The target was a ferritin-like diiron domain-containing protein from the Bacteroidota/Chlorobiota group, possibly one domain of a longer sequence.

Target sequence: MVAFSNASAVKLDTKVQTVANLKAAFEGESTASAKYAAYAKKAKKEGYSKVALLFEAASKSENIHATNHSAVLEQLGEVTPKVTPKFEVNSTKENLQDVIKGEGYEVSTMYPGFIKTSEEGKVTLATISFSYAYKTEQKHLALYKNALEQLNSGKENTLASLYFVCPTCGNTYDAKAPKRCGISMTPSERFITIK

Starting minibinder sequence: MEIPITPKDADEILDELWLANDNAKGMPLSEDDDDNDFMMAIKQDDGKVFVMKYKGGKLRFYDANDEDLSVDIDDLDEIDADVILNALERRR

In silico complex, binder last:
């Protein structure tokens, strides 16, 4: 008879929960990527070309997060869920308010909880994937809040006309990039330019 | 296996592994800019993913699906193992 320790039982339970969390995160990131692409088109139509670039960069970043979560699921022998993105497109001001709310939830609640669970389960690849998204969403939240502030002040034209997106983690730099991504340590030679 | 490595040699290993591995995934393990602790996930030719962790001046490898399963340098793809072995030779 094989005796199971409490530590072994906890790790198994949190591993199962981490798979469920990866699927949930994949669905959210896939939806966000599609939504931000649509928001970029709306911003262009409204004459907010700088906000459009930010949404384009963020859309690319969310796709990277989704791809990372899917790759971890595959490495764990799990199936990536199918996603039919559903979202509304409103004015650019309303769209910025929406993403601030959503990114706020991800930073304050969702990813910290997912990270804690994956750490308890010792699912290292999931912890990396969640941490990449978590740290990137903190950067995005700051960028969106600034974009909304400048839009409301009639200063949308002062926003960056160039973004760099780290292809490993989705981290997003406005105007200038460091030698290495501060999240993934990826050399900046590999960054995707959005302009 | 835990291998003592200086922060400078660990940084060079990091750079060289990025050159050898298009899909490497790194992460700093400390918020302190003066601390060089990091980890890097590296996919092998057979599809396995190994994690290299540099912490406390020591380099360690383990299976990404089971942190308790230690990995030796000899278990890595040759190009990755050579990066580490060359760094060790430079210090002799």
């Amino acid at each position: 008879m094989v005796a199971f320790s409490n530590a072994s039982a906890v790790k198994l339970d949190t591993k199962v929960q981490t798979v469920a969390n990866l699927k949930a995160a994949f669905e959210g990131e896939s939806t966000a990527s599609a939504k931000y692409a649509a928001y970029a088109k709306k911003a262009k139509k409204e004459g907010y070309s700088k906000v459009a670039l930010l949404f384009e960069a963020a859309s690319k970043s969310e796709n990277i997060h989704a791809t990372n979560h899917s790759a971890v699921l595959e490495q764990l022998g799990e199936v990536t869920p199918k996603v039919t993105p559903k979202f509304e497109v409103n004015s650019t001001k309303e769209n910025l308010q929406d993403v601030i709310k959503g990114e706020g939830y991800e930073v304050s609640t969702m990813y910290p909880g997912f990270i804690k669970t994956s750490e308890e389960g010792k699912v290292t690849l999931a912890t990396i994937s969640f941490s990449y998204a978590y740290k990137t969403e903190q950067k995005h939240l700051a960028l969106y809040k600034n974009a909304l502030e400048q839009l409301n002040s009639g200063k949308e034209n002062t926003l960056a006309s160039l973004y760099f997106v780290c292809p490993t983690c989705g981290n997003t730099y406005d105007a200038k990039a460091p030698k290495r991504c501060g999240i993934s340590m990826t050399p900046s030679e590999r960054f995707i330019t959005i302009k | 296996m835990e291998i003592p490595i200086t922060p400078k040699d660990a940084d060079e290993i990091l750079d060289e592994l990025w050159l050898a591995n298009d899909n490497a995934k790194g992460m700093p393990l400390s918020e302190d800019d003066d601390d060089n602790d990091f980890m890097m996930a590296i996919k092998q030719d057979d599809g396995k993913v190994f994690v290299m962790k540099y912490k406390g001046g020591k380099l360690r490898f383990y299976d990404a699906n089971d942190e308790d399963l230690s990995v030796d340098i000899d278990d890595l793809d040759e190009i990755d193992a050579d990066v580490i072995l060359n760094a060790l030779e430079r210090r002799r």

The structures, contacts and outcomes described here were all computed, and no experiment has yet tested any of them.

## Threonine in place of Asn65

The first substitution put threonine in place of Asn65, in a binder loop. In the parent, here the starting design, the asparagine made only light contact with the target's Lys15, Gln75 and Leu76, all of them helical residues.

The mutant underperformed the parent in silico by a wide margin, so asparagine was kept. The model could not place the mutant on the target with any confidence, which leaves no reliable new contacts to describe. Threonine is smaller than asparagine and lacks its amide group, and it may have offered too little to this part of the target. Without a trusted pose, that remains a tentative reading.

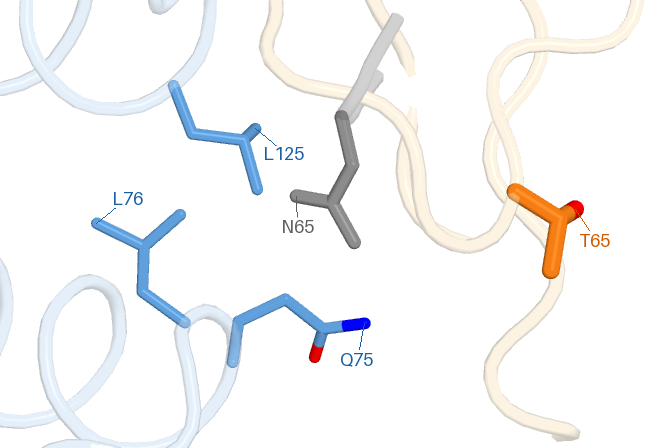
Threonine in place of Asn65, with the variant laid onto the earlier design's pose: the old side chain is gray, the new one orange, and the target's Gln75, Leu76 and Leu125 blue. Here and below, any dashes link polar atoms that lie close in one sampled model; the description keeps to bonds found in a majority of the models.

## Asparagine in place of Leu69

Leu69 lies in the same binder loop, a few residues further along. It had no lasting contact with the target in the parent. The substitution replaced this greasy side chain with asparagine, which is polar and somewhat similar in size.

In silico, the mutant performed about as well as the parent, and the parent was retained. Asn69 made no lasting contact with the target either. A side chain that does not touch the target before or after a change has little direct means of altering the interface, which probably accounts for the flat result.

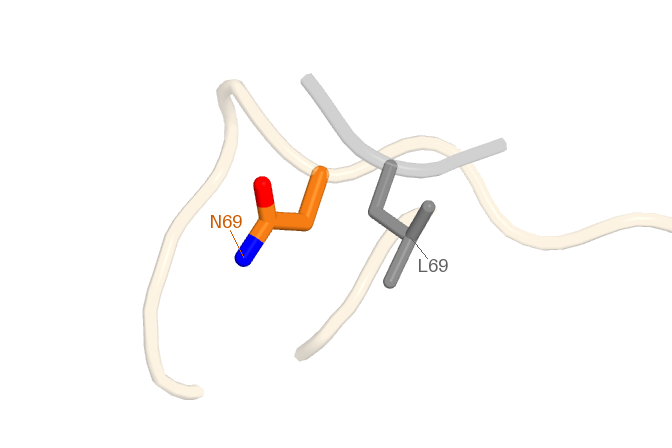
Asparagine in place of Leu69, where no target residue is close enough to be drawn.

## Threonine in place of Asp68

Next to Leu69, the loop residue Asp68 formed a salt bridge with the target's Lys122. Threonine in place of Asp68 removed the negative charge and left a small, neutral, polar side chain.

The mutant neither clearly outperformed nor clearly underperformed the parent in silico, and the parent stayed in place. Thr68 had no steady contact with the target, so the salt bridge was gone. Elsewhere, the backbone of the binder's Asn21 gained a hydrogen bond to the target's Arg190, while Leu14 no longer packed against Arg180. The new hydrogen bond may have partly offset the lost charge pairing, although the contacts alone cannot establish that balance.

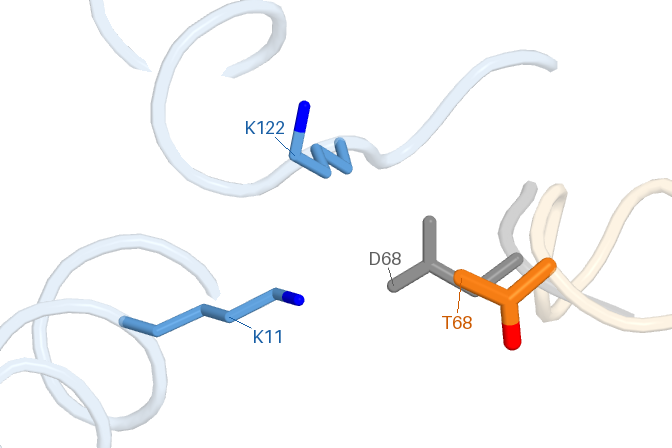
Threonine in place of Asp68, shown with the target's Lys11 and Lys122.

## Proline in place of Asp45

Asp45 sits in a loop leading into the binder's third strand and had no steady contact with the target. The substitution exchanged its flexible, charged side chain for proline, whose ring restricts the backbone.

This mutant outperformed the parent in silico and became the new parent. Pro45 itself still did not touch the target, but contacts changed elsewhere. Val51 now packed against the target's Thr124, Tyr62 formed a hydrogen bond to the same residue, and the backbone of Ala64 paired with that of Thr124. In exchange, Leu14 lost its packing on Arg180 and Ala64 its packing on Leu125. One plausible inference is that a stiffer loop helped the binder present its neighboring strands, but the effect was indirect.

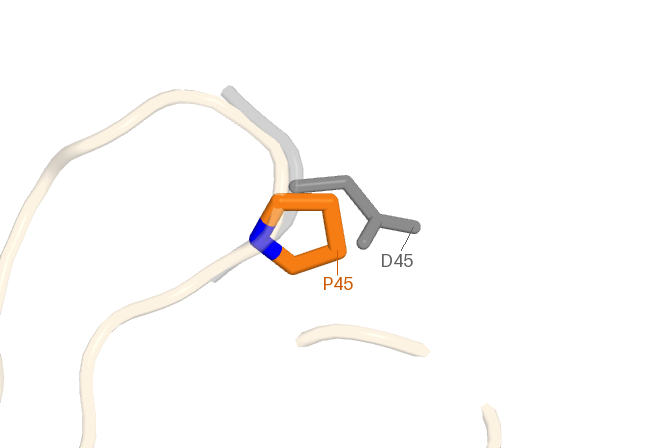
Proline in place of Asp45, where no target residue is close enough to be drawn.

## Valine in place of Leu14

Leu14 is on the binder's first helix, where it made slight contact with the target's Met185. Valine in place of Leu14 kept the side chain hydrophobic but made it shorter.

The mutant underperformed the parent in silico, and leucine was retained. The local contacts did not foretell this, since Val14 packed against Met185 more steadily than leucine had. Asp11 also gained a salt bridge with Arg180, and the side chain of Trp18 a hydrogen bond to the backbone of Met185. Against these gains, backbone hydrogen bonds were lost between Asp22 and Arg190, Ala64 and Leu125, and Glu67 and Lys122. The loss of this backbone pairing may have outweighed the better local packing.

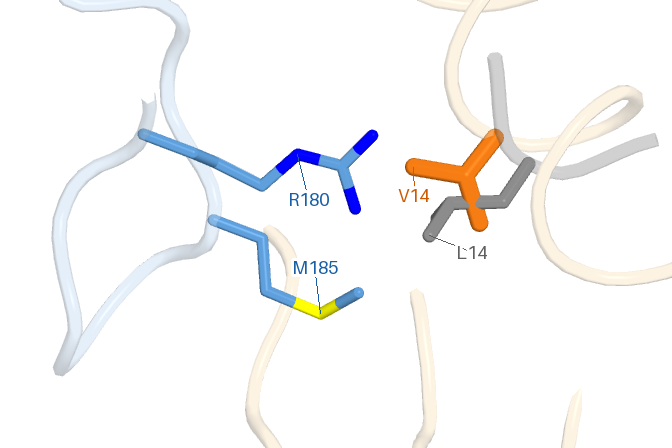
Valine in place of Leu14, shown with the target's Arg180 and Met185.

## Valine in place of Ala87

Ala87 belongs to the binder's second helix and made no steady contact with the target. The substitution to valine added a little hydrophobic bulk.

In silico, the mutant underperformed the parent, and alanine stayed. Val87 did not reach the target either, and no other contact was seen to change. The interface therefore does not explain the result. An effect within the binder's own fold is possible, but the contacts neither support nor exclude it.

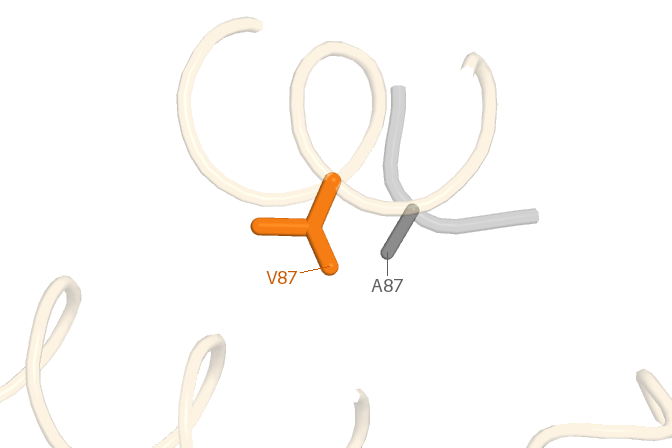
Valine in place of Ala87, where no target residue is close enough to be drawn.

## Methionine in place of Phe38

Phe38, on the binder's second strand, packed its aromatic ring against the target's Met185, a loop residue. Methionine in place of Phe38 preserved the hydrophobic character but replaced the flat, rigid ring with a flexible chain.

The mutant fell far short of the parent in silico, and phenylalanine was kept. Met38 still packed on Met185, so the contact survived in name. Further away, Ala64 lost its backbone hydrogen bonds with Thr124 and Leu125 while regaining packing on Leu125, and Asn65 no longer packed on Leu76. The likeliest local reason is that a flexible side chain filled the space beside Met185 less well than an aromatic ring.

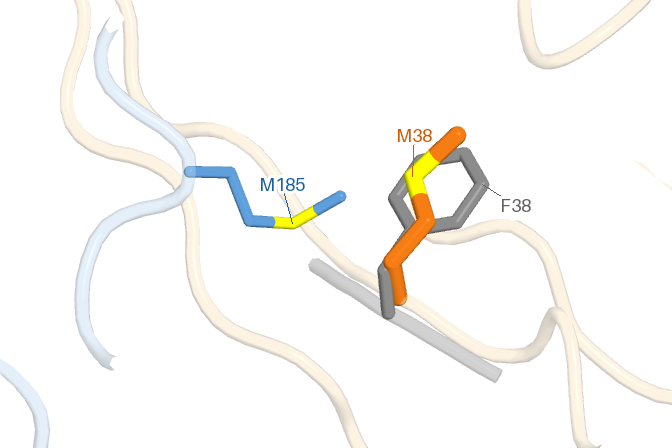
Methionine in place of Phe38, shown with the target's Met185.

## Asparagine in place of Tyr62

Tyr62, on the binder's fourth strand, both packed against the target's Thr124 and formed a hydrogen bond to it. The substitution to asparagine kept some polarity but removed the large aromatic ring.

The mutant underperformed the parent in silico and was not adopted. Asn62 made no steady contact with the target. Met39 also lost its packing on Thr124, and Ala64 its backbone hydrogen bonds with Thr124 and Leu125, although Ala64 did gain packing on Leu125. Asparagine was probably too small to replace tyrosine here, where one side chain had supplied both packing and a hydrogen bond.

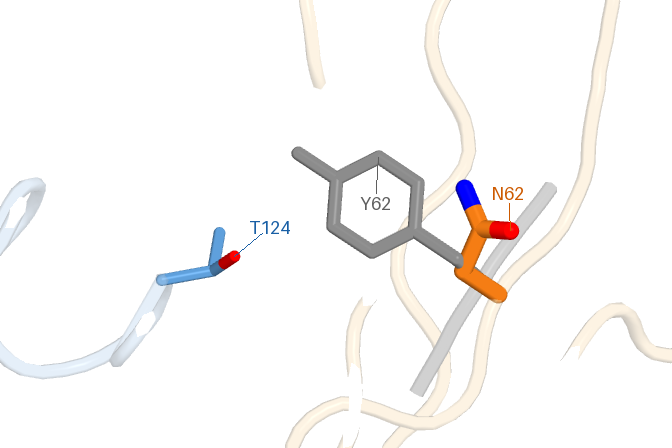
Asparagine in place of Tyr62, shown with the target's Thr124.

## Leucine in place of Asn65

This mutant returned to loop position 65. In the current parent, the side chain of Asn65 formed a hydrogen bond to the backbone of the target's Gln75 and packed on Leu76. Leucine is similar in size, but it is hydrophobic and cannot form that hydrogen bond.

The mutant outperformed the parent in silico, and leucine was carried forward. Leu65 packed against Gln75, Leu76 and Leu125, a broader set of neighbors than asparagine had engaged. With two leucines among those neighbors, the gain in hydrophobic contact plausibly more than repaid the lost hydrogen bond.

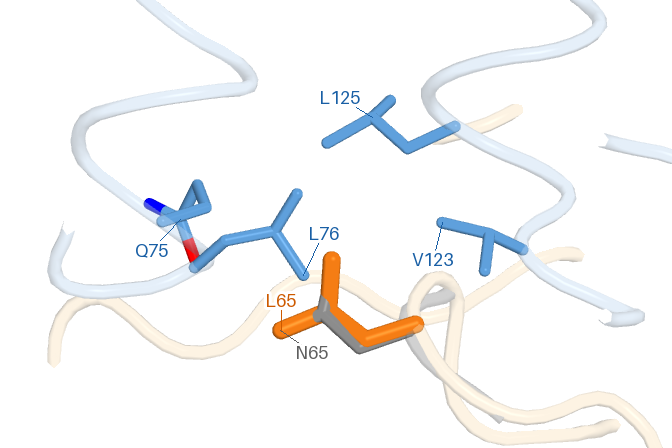
Leucine in place of Asn65, shown with the target's Gln75, Leu76, Val123 and Leu125.

## Glutamine in place of Lys25

Lys25 lies on the binder's first strand. It formed a hydrogen bond to the target's Asn68 and packed against Tyr132 and Thr168. Glutamine in place of Lys25 removed the positive charge while retaining a fairly long, polar side chain.

This mutant also outperformed its parent in silico, so glutamine became part of the new parent. Gln25 kept the packing on Tyr132 and Thr168 but not the hydrogen bond to Asn68. The target's surface around the binder is rich in lysine and arginine, so removing a positive charge from the binder may have eased repulsion at little cost in packing.

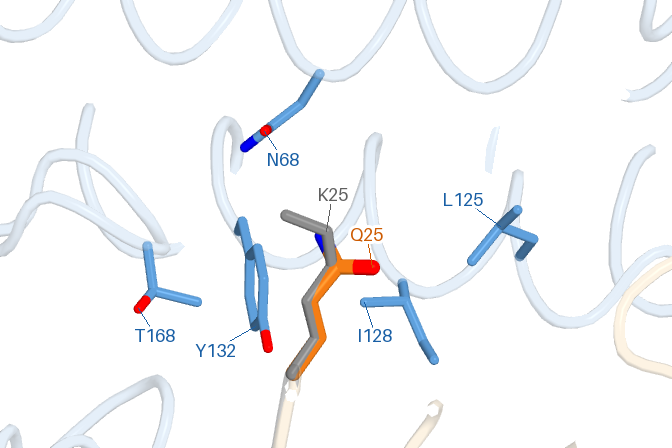
Glutamine in place of Lys25, shown with the target's Asn68, Leu125, Ile128, Tyr132 and Thr168.

## Methionine in place of Phe38, in the new parent

The substitution of methionine for Phe38 was then examined again, now in a parent carrying Pro45, Leu65 and Gln25. Phe38 still packed against the target's Met185.

Once more, the mutant underperformed the parent in silico by a large margin, and phenylalanine remained. Met38 again packed on Met185. Asp22 gained a salt bridge with Arg190 and Met27 gained packing on Ile128, but Gly26 lost its backbone pairing with Ser184 and Ala64 its packing on Leu125. The repeated result in a changed background strengthens the inference that the aromatic ring matters here, and that hydrophobicity alone is not enough.

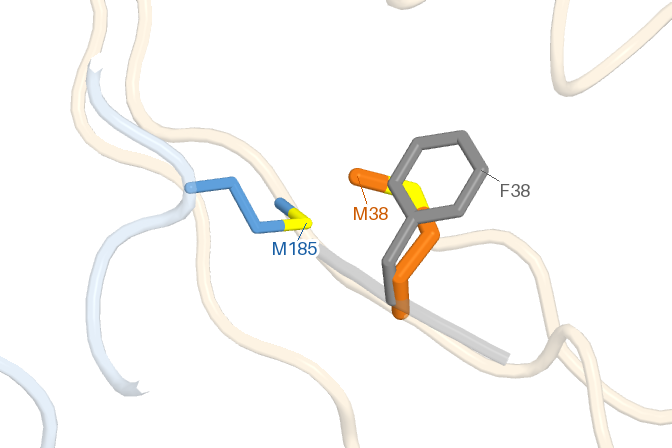
Methionine in place of Phe38 in the later parent, shown with the target's Met185.

## Glutamine in place of Leu65

Leu65 packed against the target's Gln75, Leu76 and Leu125. Glutamine in its place was slightly longer and polar, able to form hydrogen bonds but poorly suited to a greasy surface.

The mutant was far outperformed by the parent in silico, so leucine stayed. The side chain of Gln65 did form a hydrogen bond to the backbone of Gln75, but its packing on the three target residues was lost. Ala64 also lost its backbone hydrogen bond with Leu125, and Asp68 its packing on Lys122. As with the earlier asparagine, a hydrogen bond to Gln75 appeared to be a poor substitute for hydrophobic contact.

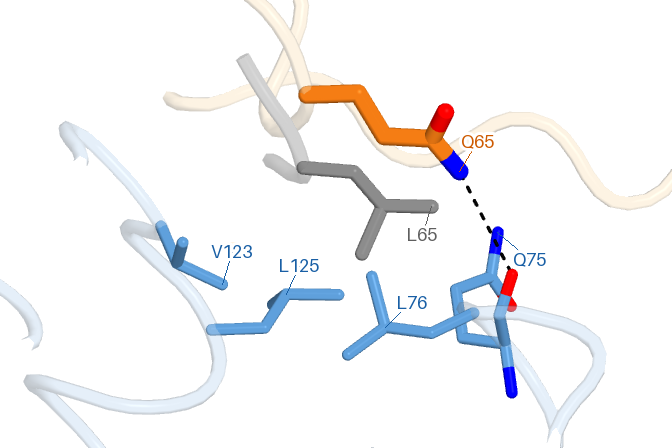
Glutamine in place of Leu65, shown with the target's Gln75, Leu76, Val123 and Leu125.

## Proline in place of Glu67

Glu67, in the same binder loop, paired backbone to backbone with the target's Lys122 and also packed on it. The substitution to proline removed a negative charge and introduced a residue with a restricted backbone.

In silico, the mutant underperformed the parent heavily, and glutamate was retained. Pro67 made only slight contact with Lys122 and Thr124, and the backbone pairing disappeared. Met27 lost its packing on Ser131, Val51 its packing on Thr124, and Tyr62 its hydrogen bond to Thr124. The loss of both the backbone pairing and a negative charge beside a lysine offers a reasonable explanation, though this mutant cannot separate the two.

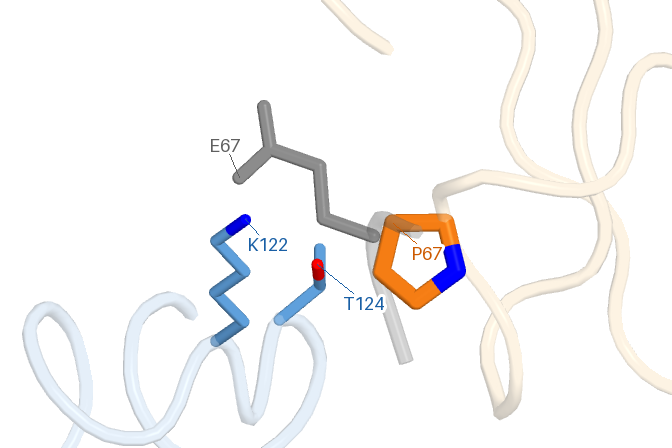
Proline in place of Glu67, shown with the target's Lys122 and Thr124.

## Leucine in place of Gly26

Gly26, on the binder's first strand, met the target through its backbone alone, with hydrogen bonds to Tyr132 and to the backbone of Ser184. Leucine in place of Gly26 introduced a bulky hydrophobic side chain at this point.

The mutant underperformed the parent in silico, and glycine was kept. Leu26 only grazed Thr168, and both backbone hydrogen bonds were lost. Asn23 gained packing on Arg190, and Met27 on Ile128 and Tyr132, but Trp18 lost packing on Met185, Asp22 its backbone hydrogen bond to Arg190, and Gln25 its packing on Tyr132. The added bulk probably prevented the close approach that glycine had allowed.

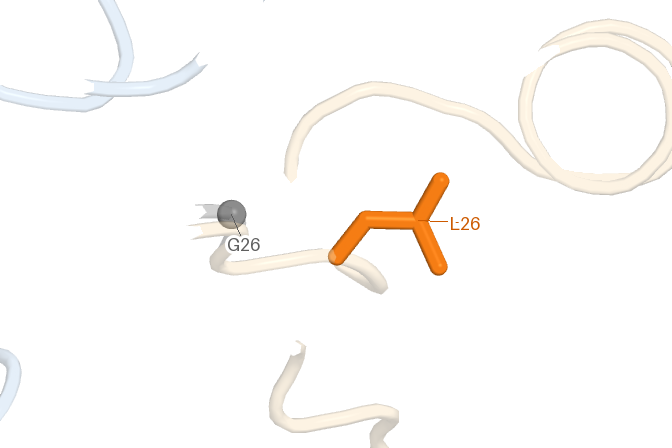
Leucine in place of Gly26, with the old binder laid onto the new pose, where no target residue is close enough to be drawn.

## Histidine in place of Ala24

Ala24, in the loop just before the first strand, made only slight contact with the target's Thr168. The substitution to histidine placed a much larger, polar ring there.

The parent outperformed this mutant by a wide margin in silico, and alanine remained. The mutant had no reliably modelled position on the target, so no new contacts can be assigned to His24. Its size may have been hard to accommodate beside a closely packed strand, but this is only an inference from the chemistry.

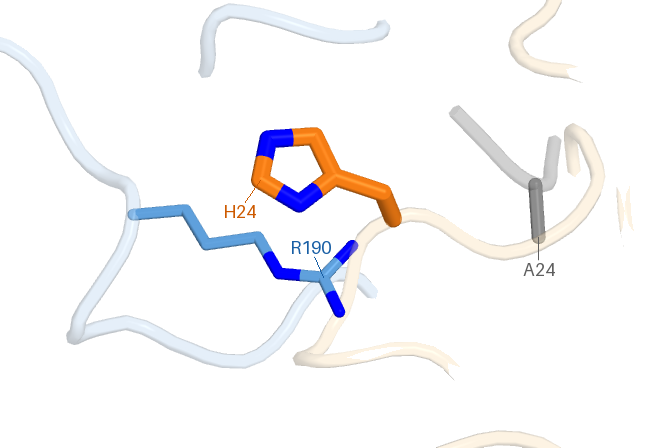
Histidine in place of Ala24, with the variant laid onto the earlier design's pose and the target's Arg190 shown.

## Valine in place of Asp66

Asp66, in the loop after the fourth strand, formed a salt bridge with the target's helical Lys11. Valine in place of Asp66 replaced the negative charge with a hydrophobic side chain.

In silico, the mutant fell far behind the parent, and aspartate was retained. The model again gave no dependable placement on the target, so the fate of individual contacts is unknown. Losing a negative charge that faced a lysine is the simplest likely reason, since valine cannot form a salt bridge.

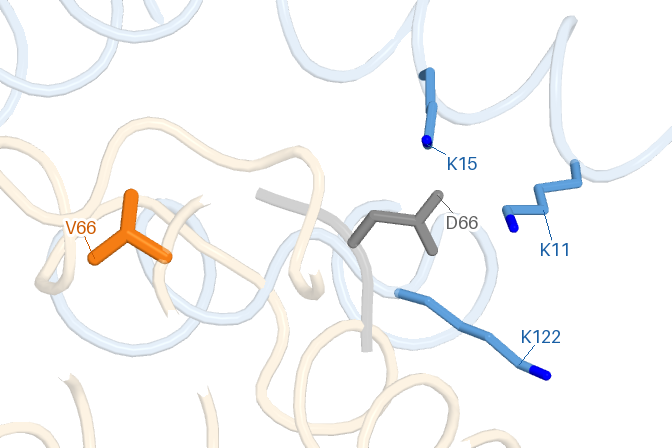
Valine in place of Asp66, with the variant laid onto the earlier design's pose and the target's Lys11, Lys15 and Lys122 shown.

## Threonine in place of Gln25

Gln25, on the first strand, packed against the target's Tyr132 and Thr168. The substitution to threonine kept the position neutral and polar but shortened the side chain.

The mutant underperformed the parent in silico by a large margin, leaving glutamine in place. Thr25 still packed on Tyr132 and Thr168, and Met27 gained packing on Tyr132. However, Trp18 lost its backbone hydrogen bond to Arg190, and Phe38 its packing on Met185. Threonine's smaller size may have weakened the fit along this strand, and the result suggests that the absence of a positive charge is not sufficient at position 25.

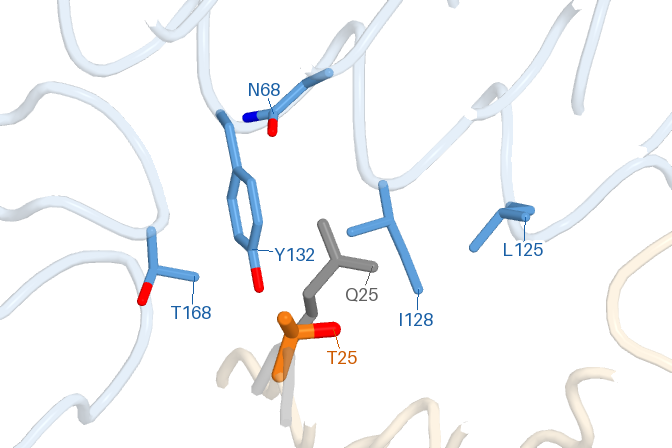
Threonine in place of Gln25, shown with the target's Asn68, Leu125, Ile128, Tyr132 and Thr168.

## Glutamate in place of Asp68

In the current parent, Asp68 formed salt bridges with both Lys11 and Lys122 of the target and packed on Lys122. Glutamate in place of Asp68 preserved the negative charge on a longer side chain.

The mutant underperformed the parent in silico by a wide margin, and aspartate was kept. Glu68 made no steady contact with the target. Tyr62 lost both its hydrogen bond to Thr124 and its packing there, and Leu65 no longer packed on Leu125. The shorter acid seemingly suited this site better, which suggests that length mattered as well as charge.

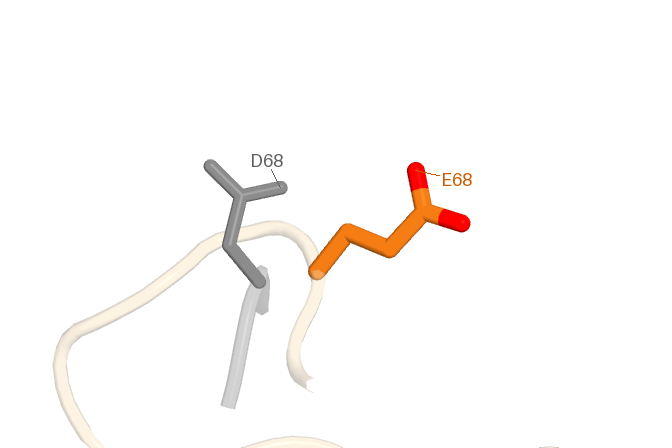
Glutamate in place of Asp68, with the old binder laid onto the new pose, where no target residue is close enough to be drawn.

## The best design

The overall best design was the parent carrying Pro45, Leu65 and Gln25. It far outperformed the starting design in silico, and its interface was modelled with confidence.

Final minibinder sequence: MEIPITPKDADEILDELWLANDNAQGMPLSEDDDDNDFMMAIKQPDGKVFVMKYKGGKLRFYDALDEDLSVDIDDLDEIDADVILNALERRR

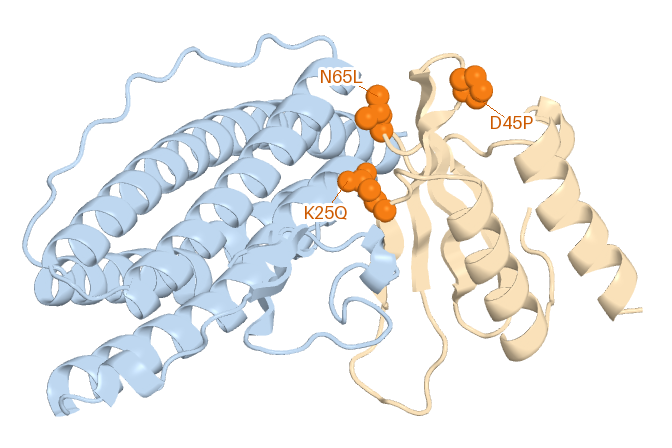
The whole final complex, with the target pale blue, the binder pale orange, and the side chains that differ from the start shown as orange spheres.

## What this target wants from a binder

The predictions favored a binder that combines hydrophobic packing, acidic side chains and close backbone contact. At position 65, facing the target's Gln75, Leu76 and Leu125, leucine was preferred over asparagine, and glutamine and threonine each fared far worse than the residue they replaced. This patch appears to want a hydrophobic side chain of good size. Position 38, against Met185, favored an aromatic ring, as methionine did much worse in two backgrounds. Tyrosine at position 62 served Thr124 through both packing and a hydrogen bond, which asparagine did not reproduce.

The lysines at 11 and 122 favored acidic partners, notably Asp66 and Asp68. The evidence at position 68 is mixed: threonine made little difference in an early parent, whereas glutamate was much worse in a later one. Aspartate is therefore the safer choice, but its importance may depend on the rest of the interface. Glu67 is best left alone, with proline a poor replacement.

Along the first strand, position 25 favored a long, neutral, polar side chain over lysine or the shorter threonine. Gly26 should stay small so that its backbone can reach Tyr132 and Ser184, and bulk at neighboring Ala24 is also best avoided. On the first helix, leucine was favored over valine at position 14, although the contacts explain this poorly.

Residues away from the target deserve attention too. Proline at position 45 was predicted to help without touching the target, and valine at position 87 to harm without doing so, while asparagine at position 69 changed little. A new contact was not a dependable sign of improvement either: several mutants gained one and still underperformed in silico.